The target is bacterial large ribosomal subunit protein bL21: MYAIIETGGKQLKVEEGQSIYVEKVDAADGENVTFDKVLVVGGDETKVGAPYVDGATVTASVDKQGRQQKITVFKYKPKKNYKRKQGHRQPYTKLTVDKINA

The starting binder is a nanobody: EVQLLESGGGEVQPGGSLRLSCAASGFTFSDYTMSWYRQAPGKQREWVSTISDKGYTKYAESVKGRFTISRDNAKNTLYLQMSSLRAEDTAVYYCARDDDDDDVPLYHVVQKVWGQGTLVTVKP

The two are predicted to dock like this:
């Protein structure tokens, strides 16, 4: 059984037991997060929303809060004749898909 | 083939202790964050504890002070030492391998590796 959920302007096909990575959500590790924008529930019988399947949710739990791998921004300062690196790391929340409620 | 094989479950009295083991094979165990989850009858799976590749540990609030996660990288084995067990700790306990998270693009789905579980029953 799978679901297609909408979060952060994206559509994700999820199954129970998978990890998903989203923009940071303010939640503690182990806390439940519920996705109520479910476009499709697929399985033995497929339900397609218009636009969302009524009553369907996906429950996930927070694995961790993290930051993506550093993006190095290369800058040159003429007065000092040296190279300067700046890092940028996108905050994210890792979730485990615990249950598809259809 | 990547495999996780849990063991050490059983029946125990309230206040008792058990040590769960998870034998890992088919991957470089020391490179991965490892976790324990549990699922009680009729309930959804819930996170219990995580240990990073560097040994950093985290616990669900419901088990803090009672459970200790550890790993032995030489034996490719994850452990959960459970103490002060309660009836609500009755569940199937699952070992899981997490991927290295910082390289995964946002809004991507990654298949987590799961063991088959080991049953812990705490009798009233």
């Amino acid at each position: 059984m799978y679901a297609i959920i909408e979060t952060g302007g994206k559509q994700l096909k999820v199954e129970e037991g998978q990890s998903i990575y989203v923009e940071k959500v303010d939640a503690a590790d182990g806390e439940n997060v519920t996705f109520d924008k479910v476009l499709v529930v697929g399985g033995d019988e497929t339900k397609v929303g218009a636009p969302y399947v009524d009553g369907a949710t996906v429950t996930a739990s927070v694995d961790k809060q993290g930051r993506q791998q550093k993006i190095t921004v290369f800058k040159y300062k003429p007065k000092k004749n040296y190279k300067r690196k700046q890092g940028h790391r996108q905050p994210y929340t890792k979730l485990t898909v615990d249950k598809i409620n259809a | 083939e990547v495999q996780l094989l849990e063991s050490g479950g059983g029946e125990v009295q309230p206040g008792g202790s058990l040590r769960l083991s998870c034998a890992a094979s088919g991957f470089t165990f020391s490179d991965y964050t490892m976790s324990w989850y549990r699922q009680a009858p009729g309930k959804q799976r819930e996170w219990v504890s995580t240990i990073s590749d560097k040994g950093y540990t985290k616990y669900a609030e419901s088990v803090k002070g009672r459970f200790t996660i550890s790993r032995d990288n030489a034996k490719n084995t994850l452990y959960l030492q459970m103490s002060s067990l309660r009836a609500e700790d009755t569940a199937v306990y699952y070992c899981a391998r997490d991927d290295d998270d910082d390289d995964v693009p946002l809004y991507h789905v990654v298949q987590k590796v799961w063991g088959q579980g080991t049953l812990v029953t705490v009798k009233p």

The site consists mostly of the target's strands. Binder H108 and V110, in the CDR3 loop, form backbone hydrogen bonds with target Y21 and S19, much as neighbouring strands do in a sheet. Binder Y107 lies against target T7, G8, K10, L12, V22 and E23, while binder D98 and D101 form salt bridges with target K94. Numbering runs sequentially along each chain, with no antibody scheme, and both chains happen to have a D98.

Every structure and effect here comes from a computer model's assessment of the interface, not from measurement. Each variant makes its swaps in the best binder so far, the parent sequence.

What happens when D103R reverses a charge in CDR3? The swap is predicted to strengthen binding and enters the parent sequence. The aspartate only grazes target Q69 and the arginine has no lasting partner, so local contacts do not explain the gain. The binder does shift, however: its framework Y37 leaves target D63 and T96 to hydrogen bond with the backbone of G17, and its W47 settles against target E16 and G17.

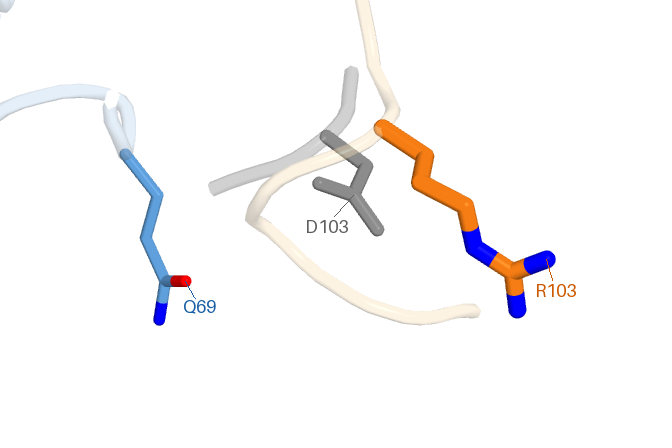
D103R is shown near target Q69, with the old side chain gray, the new one orange and the target blue. Here and below, any dashes link polar atoms that lie close in one sampled model; the discussion ignores those that don't recur across predictions.

How does K58S/P105W/L106I fare? It is a far poorer predicted binder. In the parent, binder K58 forms a salt bridge with target D63 and hydrogen bonds with S61 and T96. Binder L106 rests against target Y21 through E23, Q68 and Q90, while binder P105 makes little contact. The variant cannot be placed reliably, and lost contacts or an altered loop shape could each be responsible.

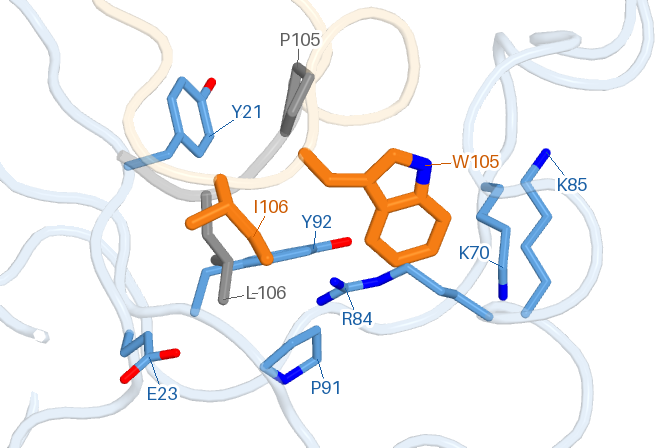
L106I and P105W appear among target residues including Y21, E23 and Y92.

What would you expect from S52T/D101P/Q111E? Together these swaps are expected to help, and all three are carried forward. Binder position 52 touches target D63 either way, and position 111 has no persistent partner. The proline gives up salt bridges to target K64 and K94, while binder K58 gains a hydrogen bond to the backbone of target S61 and binder V109 meets target I20. Proline may hold the loop in a useful shape, though no swap can be credited alone.

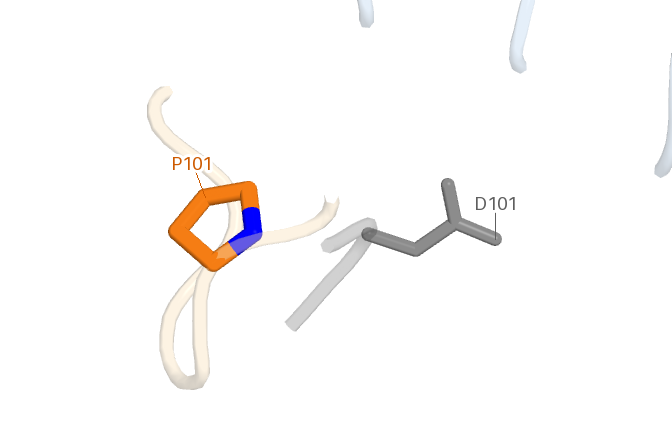
D101P is shown with the old binder laid onto the new pose and no target residue near enough to draw.

Where does Y56R/V110T take us? It is predicted to weaken binding sharply, although the contacts change little. Binder position 56 still lies against target D29 and G30, and T110 keeps the backbone pairing with target S19, even adding a hydrogen bond. Binder K58 does lose its bond to the backbone of target S61. A hydroxyl may suit the spot beside target Y21 less well than valine's methyl group, but the contacts leave the size of the loss unexplained.

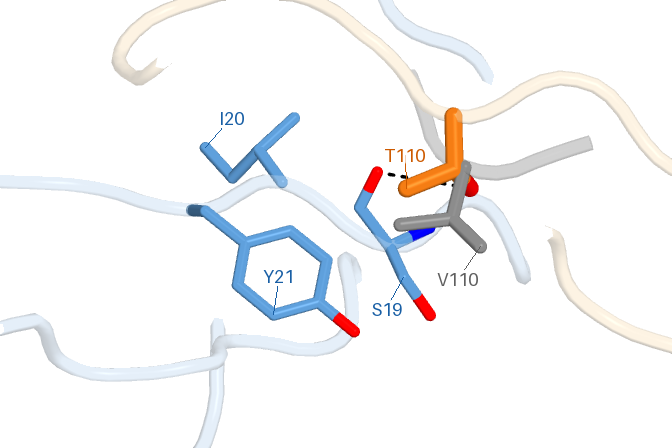
V110T sits beside target S19, I20 and Y21.

And T52A/Y56A/Y107D? This combination is expected to hurt badly, and its placement is uncertain. Binder Y107 spreads across the target patch around K10 and L12 and hydrogen bonds to target E23. Aspartate cannot cover that surface and would bring a negative charge toward the glutamate. The alanines also trim side chains that touch target D63, D29 and G30, so the damage may be shared.

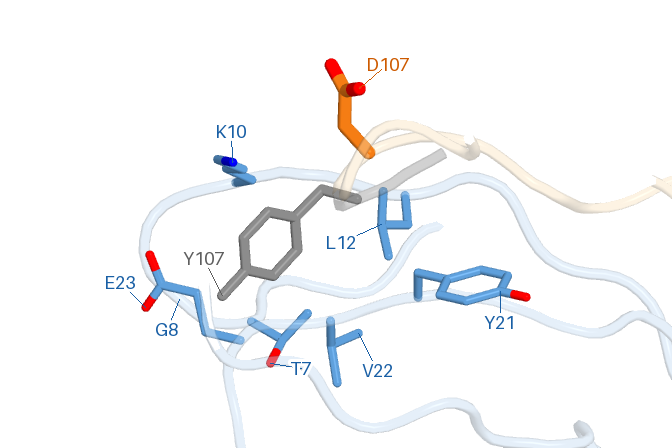
Y107D is shown with target residues including K10, L12 and E23.

What does V110K do on its own? Predicted binding becomes much weaker. Valine lies against target S19 and Y21 and pairs with the S19 backbone, whereas lysine only brushes S19. Neighbouring binder V109 also loses hold of target I20. Valine's branched side chain favors an extended strand, and a long, charged replacement probably unsettles this pairing.

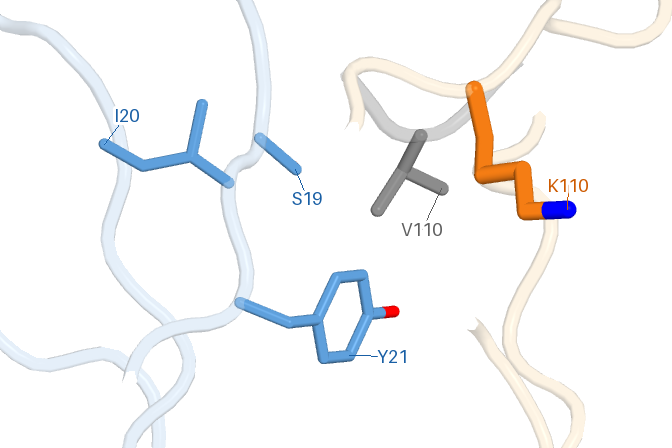
V110K is drawn alongside target S19, I20 and Y21.

Suppose D98E lengthens a side chain while keeping its charge: what follows? The result is a far poorer predicted binder, with no dependable placement. Binder D98 hydrogen bonds to target S19 and forms a salt bridge with K94, close to the target's negative D63. Glutamate offers the same chemistry with one more carbon, which suggests that reach matters here as well as charge.

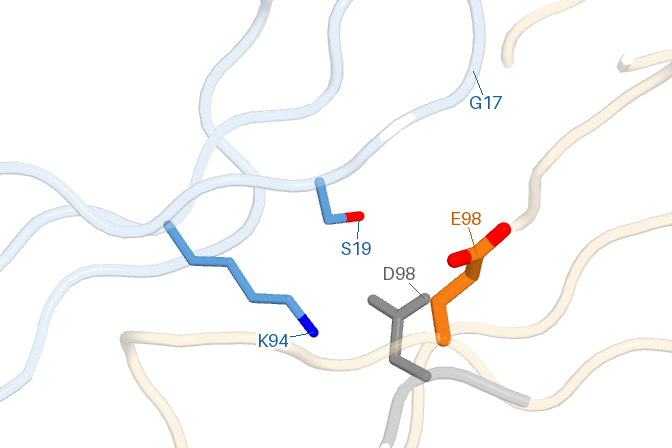
D98E is laid onto the earlier pose, near target G17, S19 and K94.

How about D102Y/V104L/Y107R? These swaps are predicted to weaken binding greatly, leaving no clear arrangement of the complex. Binder D102 hardly meets the target, but binder V104 nestles against target Y21 and Y92, where leucine may fit differently. Arginine at binder position 107 might attract target E23, yet it would also approach target K10 and lacks the aromatic ring.

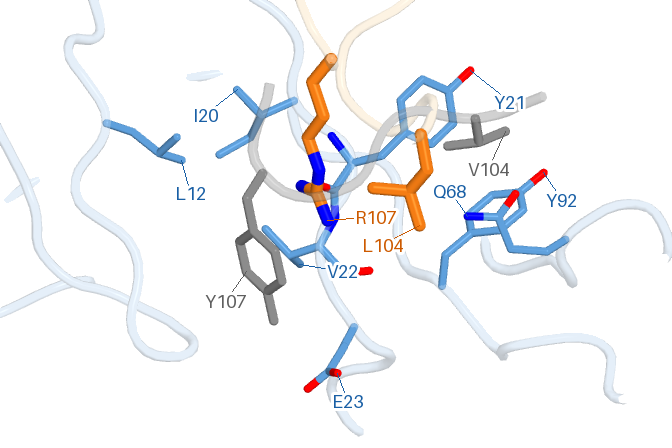
Y107R and V104L are laid onto the earlier pose, with target residues including Y21, E23 and Y92.

Does R103Y/V104I/L106F help or hurt? It is expected to hurt severely. The parent's R103 leans on target I71, its V104 on target Y21 and Y92, and its L106 on target Y21 through E23 and Q90. Bulkier hydrophobic groups may crowd this stretch, although without a reliable structure for the variant that remains a guess.

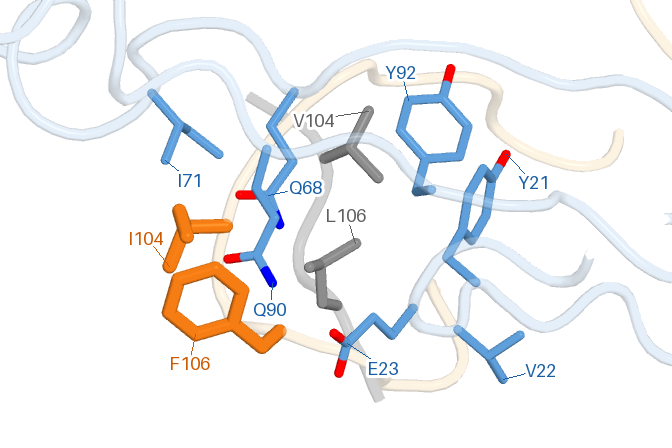
L106F and V104I are shown amid target residues including Y21, Q90 and Y92.

What comes of introducing histidine with D98H? The variant is a poorer predicted binder. Histidine preserves the hydrogen bond to target S19 and removes the like-charge encounter with target D63, but forfeits the salt bridge to K94. Binder Y56 also slips off target G30. The salt bridge seems to be worth more than the nearby repulsion costs.

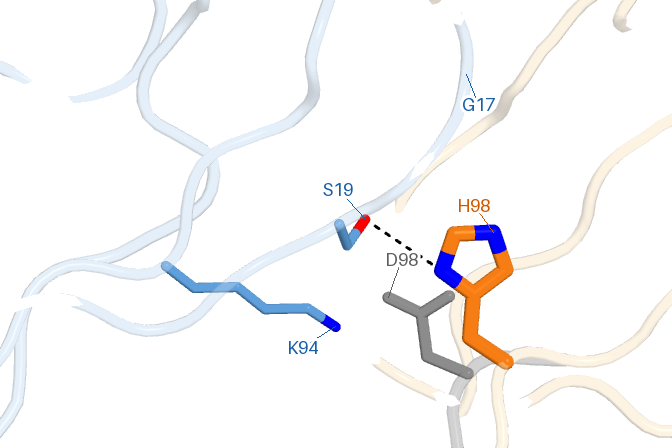
D98H appears with target G17, S19 and K94.

How does the polar pair T33N/D98S compare? Predicted binding falls steeply, and the binder finds no well-defined position. Serine cannot reproduce the salt bridge from binder D98 to target K94, which offers one explanation. Binder T33, in CDR1, only skims target D63 and K94, but its swap could contribute too.

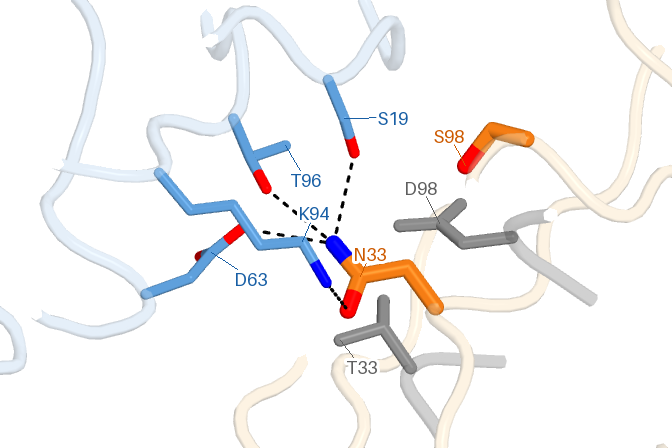
T33N and D98S are drawn near target S19, D63, K94 and T96.

What is your guess for L106S/V110H? It is expected to hurt a great deal, and the modelled arrangement is unreliable. Serine removes much of the surface that leucine presents to target Y21 through E23 and Q90. Histidine replaces the valine paired with target S19, and may disturb the strand as lysine appears to.

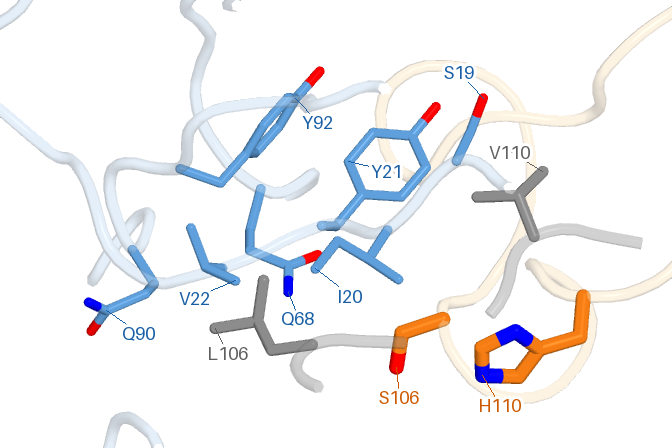
L106S and V110H are laid onto the earlier pose, beside target residues including S19, Y21 and Q90.

Which way does D98N/Y107K go? This is a much poorer predicted binder, again without a trustworthy placement. Asparagine retains roughly the shape of binder D98 but lacks the charge that attracts target K94. Lysine gives up tyrosine's broad contact with the target patch around K10 and L12. Either change could account for the loss.

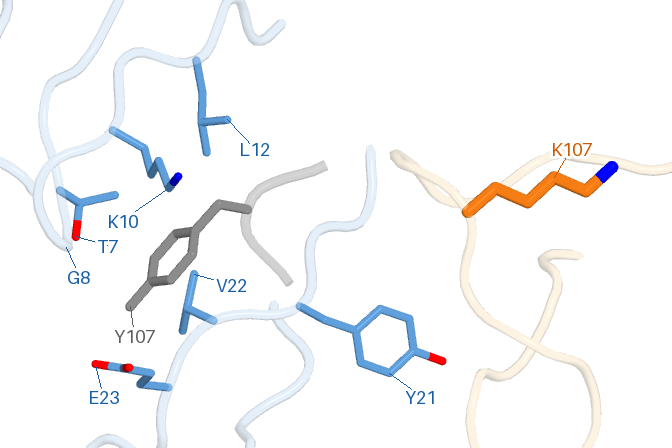
Y107K is laid onto the earlier pose, among target residues including K10, L12 and E23.

What if T33V exchanges a hydroxyl for a methyl group? That alone is predicted to weaken binding drastically, leaving the binder's position unresolved. The threonine's faint contacts with target D63 and K94 do not explain so large an effect. Perhaps this charged neighbourhood needs a small hydroxyl-bearing residue, or perhaps threonine supports the binder's own loop structure.

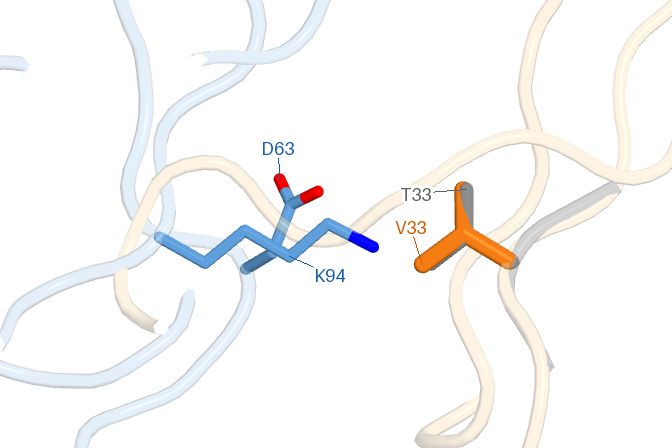
T33V is laid onto the earlier pose, next to target D63 and K94.

And if valine replaces an aspartate, in D100V? Predicted binding is essentially unchanged, and the parent sequence stays as it is. A hydrogen bond to target Y21 disappears, while binder E61 turns its contact with target K99 into a salt bridge. The lost bond may matter little, or the two changes may cancel.

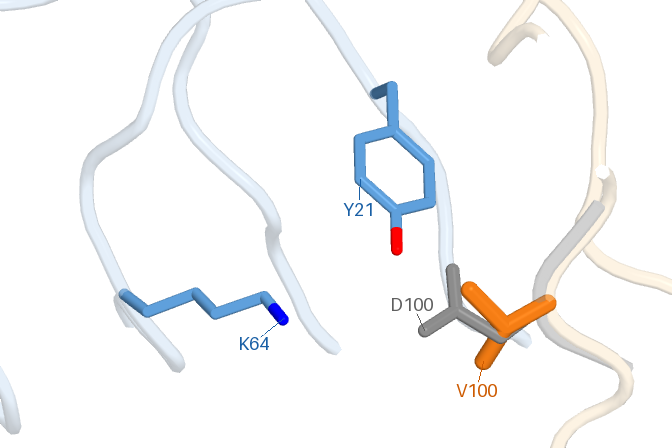
D100V is shown near target Y21 and K64.

What does an aromatic ring do in CDR2, with K58Y? The swap is expected to hurt. Tyrosine still touches target S61 and T96, but loses lysine's hydrogen bonds to both and its salt bridge to target D63. Packing alone apparently does not replace those bonds on this polar surface.

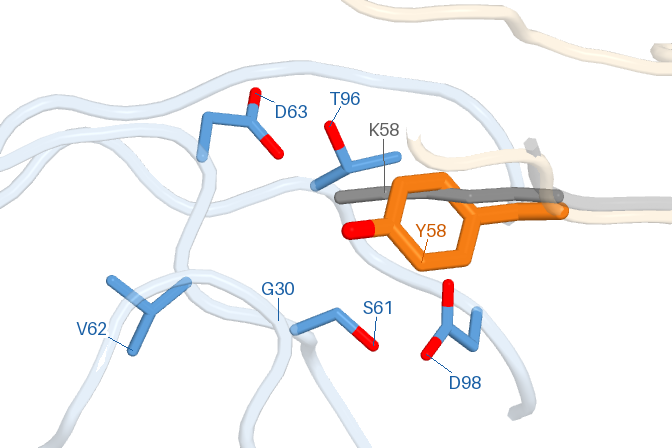
K58Y appears with target residues including S61, D63 and T96.

How, then, does K58S/H108T turn out? It is a better predicted binder and becomes the parent sequence. Serine trades the lysine's contacts for a hydrogen bond to the target's D98. Binder T108 pairs with the backbone of target Y21, which the parent's histidine only grazes, consistent with threonine's preference for strands. Binder T33 also gains a hydrogen bond to target D63, though binder L106 loses touch with target Y21 and V22. Neither swap is tested alone, but the result suggests that K58S need not be the cause of the loss in K58S/P105W/L106I.

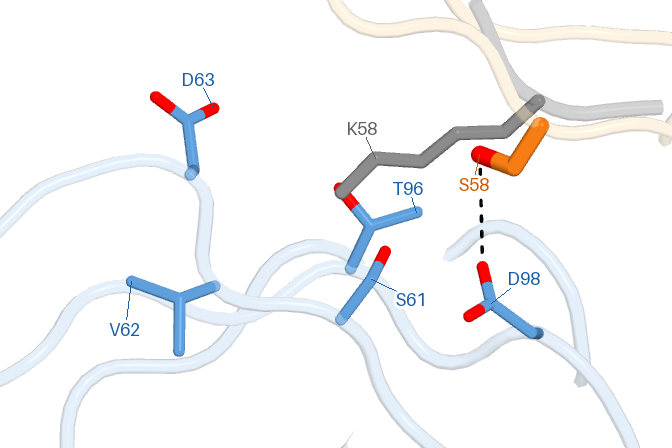
K58S is drawn with target residues including S61, D63, T96 and D98.

What happens when P101D/R103D/T108S restores two starting aspartates and adds a serine? Binding is predicted to weaken substantially. Binder D101 regains its salt bridges to target K64 and K94, and binder S108 keeps the pairing with target Y21. However, binder D103 loses the arginine's hydrogen bond to the backbone of target Q69 and its contact with I71. The binder shifts, separating its T33 from target D63 and its W47 from target E16 and G17. The overall fit seems to outweigh the recovered salt bridges.

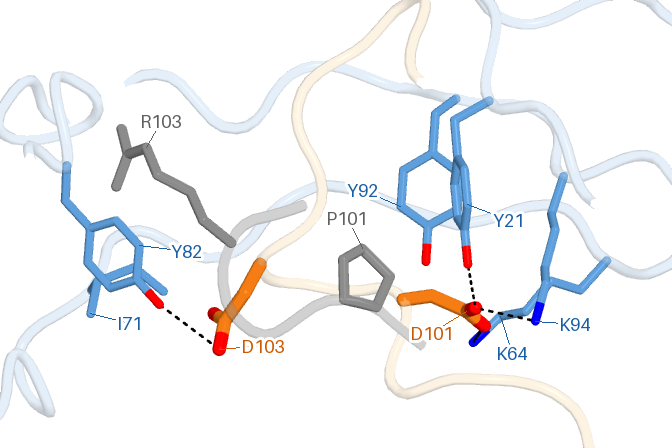
P101D and R103D are shown with the old binder laid onto the new pose, near target residues including K64, I71 and K94.

The best design overall carries S52T/K58S/D101P/D103R/H108T/Q111E and is a far better predicted binder than the start, with a confidently modelled interface.

Its sequence is: EVQLLESGGGEVQPGGSLRLSCAASGFTFSDYTMSWYRQAPGKQREWVSTITDKGYTSYAESVKGRFTISRDNAKNTLYLQMSSLRAEDTAVYYCARDDDPDRVPLYTVVEKVWGQGTLVTVKP

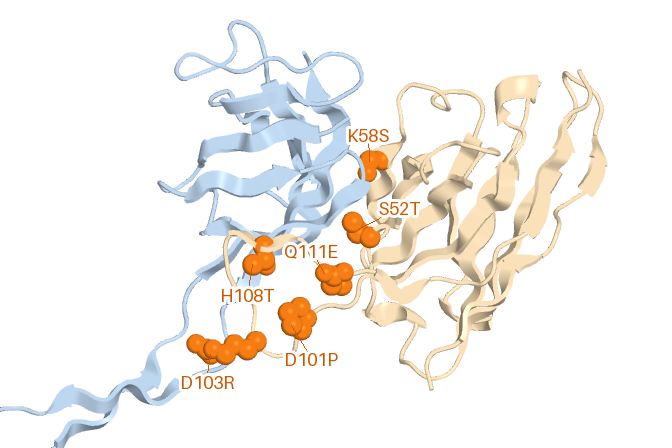
The whole final complex shows the target in pale blue and the binder in pale orange, with side chains that differ from the start as orange spheres.

So what does this target want from a binder? The predictions favor a CDR3 that pairs backbone to backbone with target S19 and Y21, using compact, branched residues such as binder T108 and V110. Beside that strand, they favor an aromatic Y107 reaching across the target from T7 to E23, and moderately sized hydrophobic side chains at binder 104 and 106, although these three positions are only ever changed alongside others.

Around target D63 and K94, the predictions favor precise polar chemistry: threonine at binder 33 and a short, negative aspartate at 98. They also favor arginine over aspartate at binder 103, and accept serine at 58 and proline at 101 in the combinations tried, while position 100 tolerates valine. The clearest things to avoid in the binder are lysine at 110, a longer or uncharged residue at 98, valine at 33 and tyrosine at 58. Replacing the ring at 107 with a charged side chain also looks unfavorable, as does gaining salt bridges at the expense of the binder's overall fit.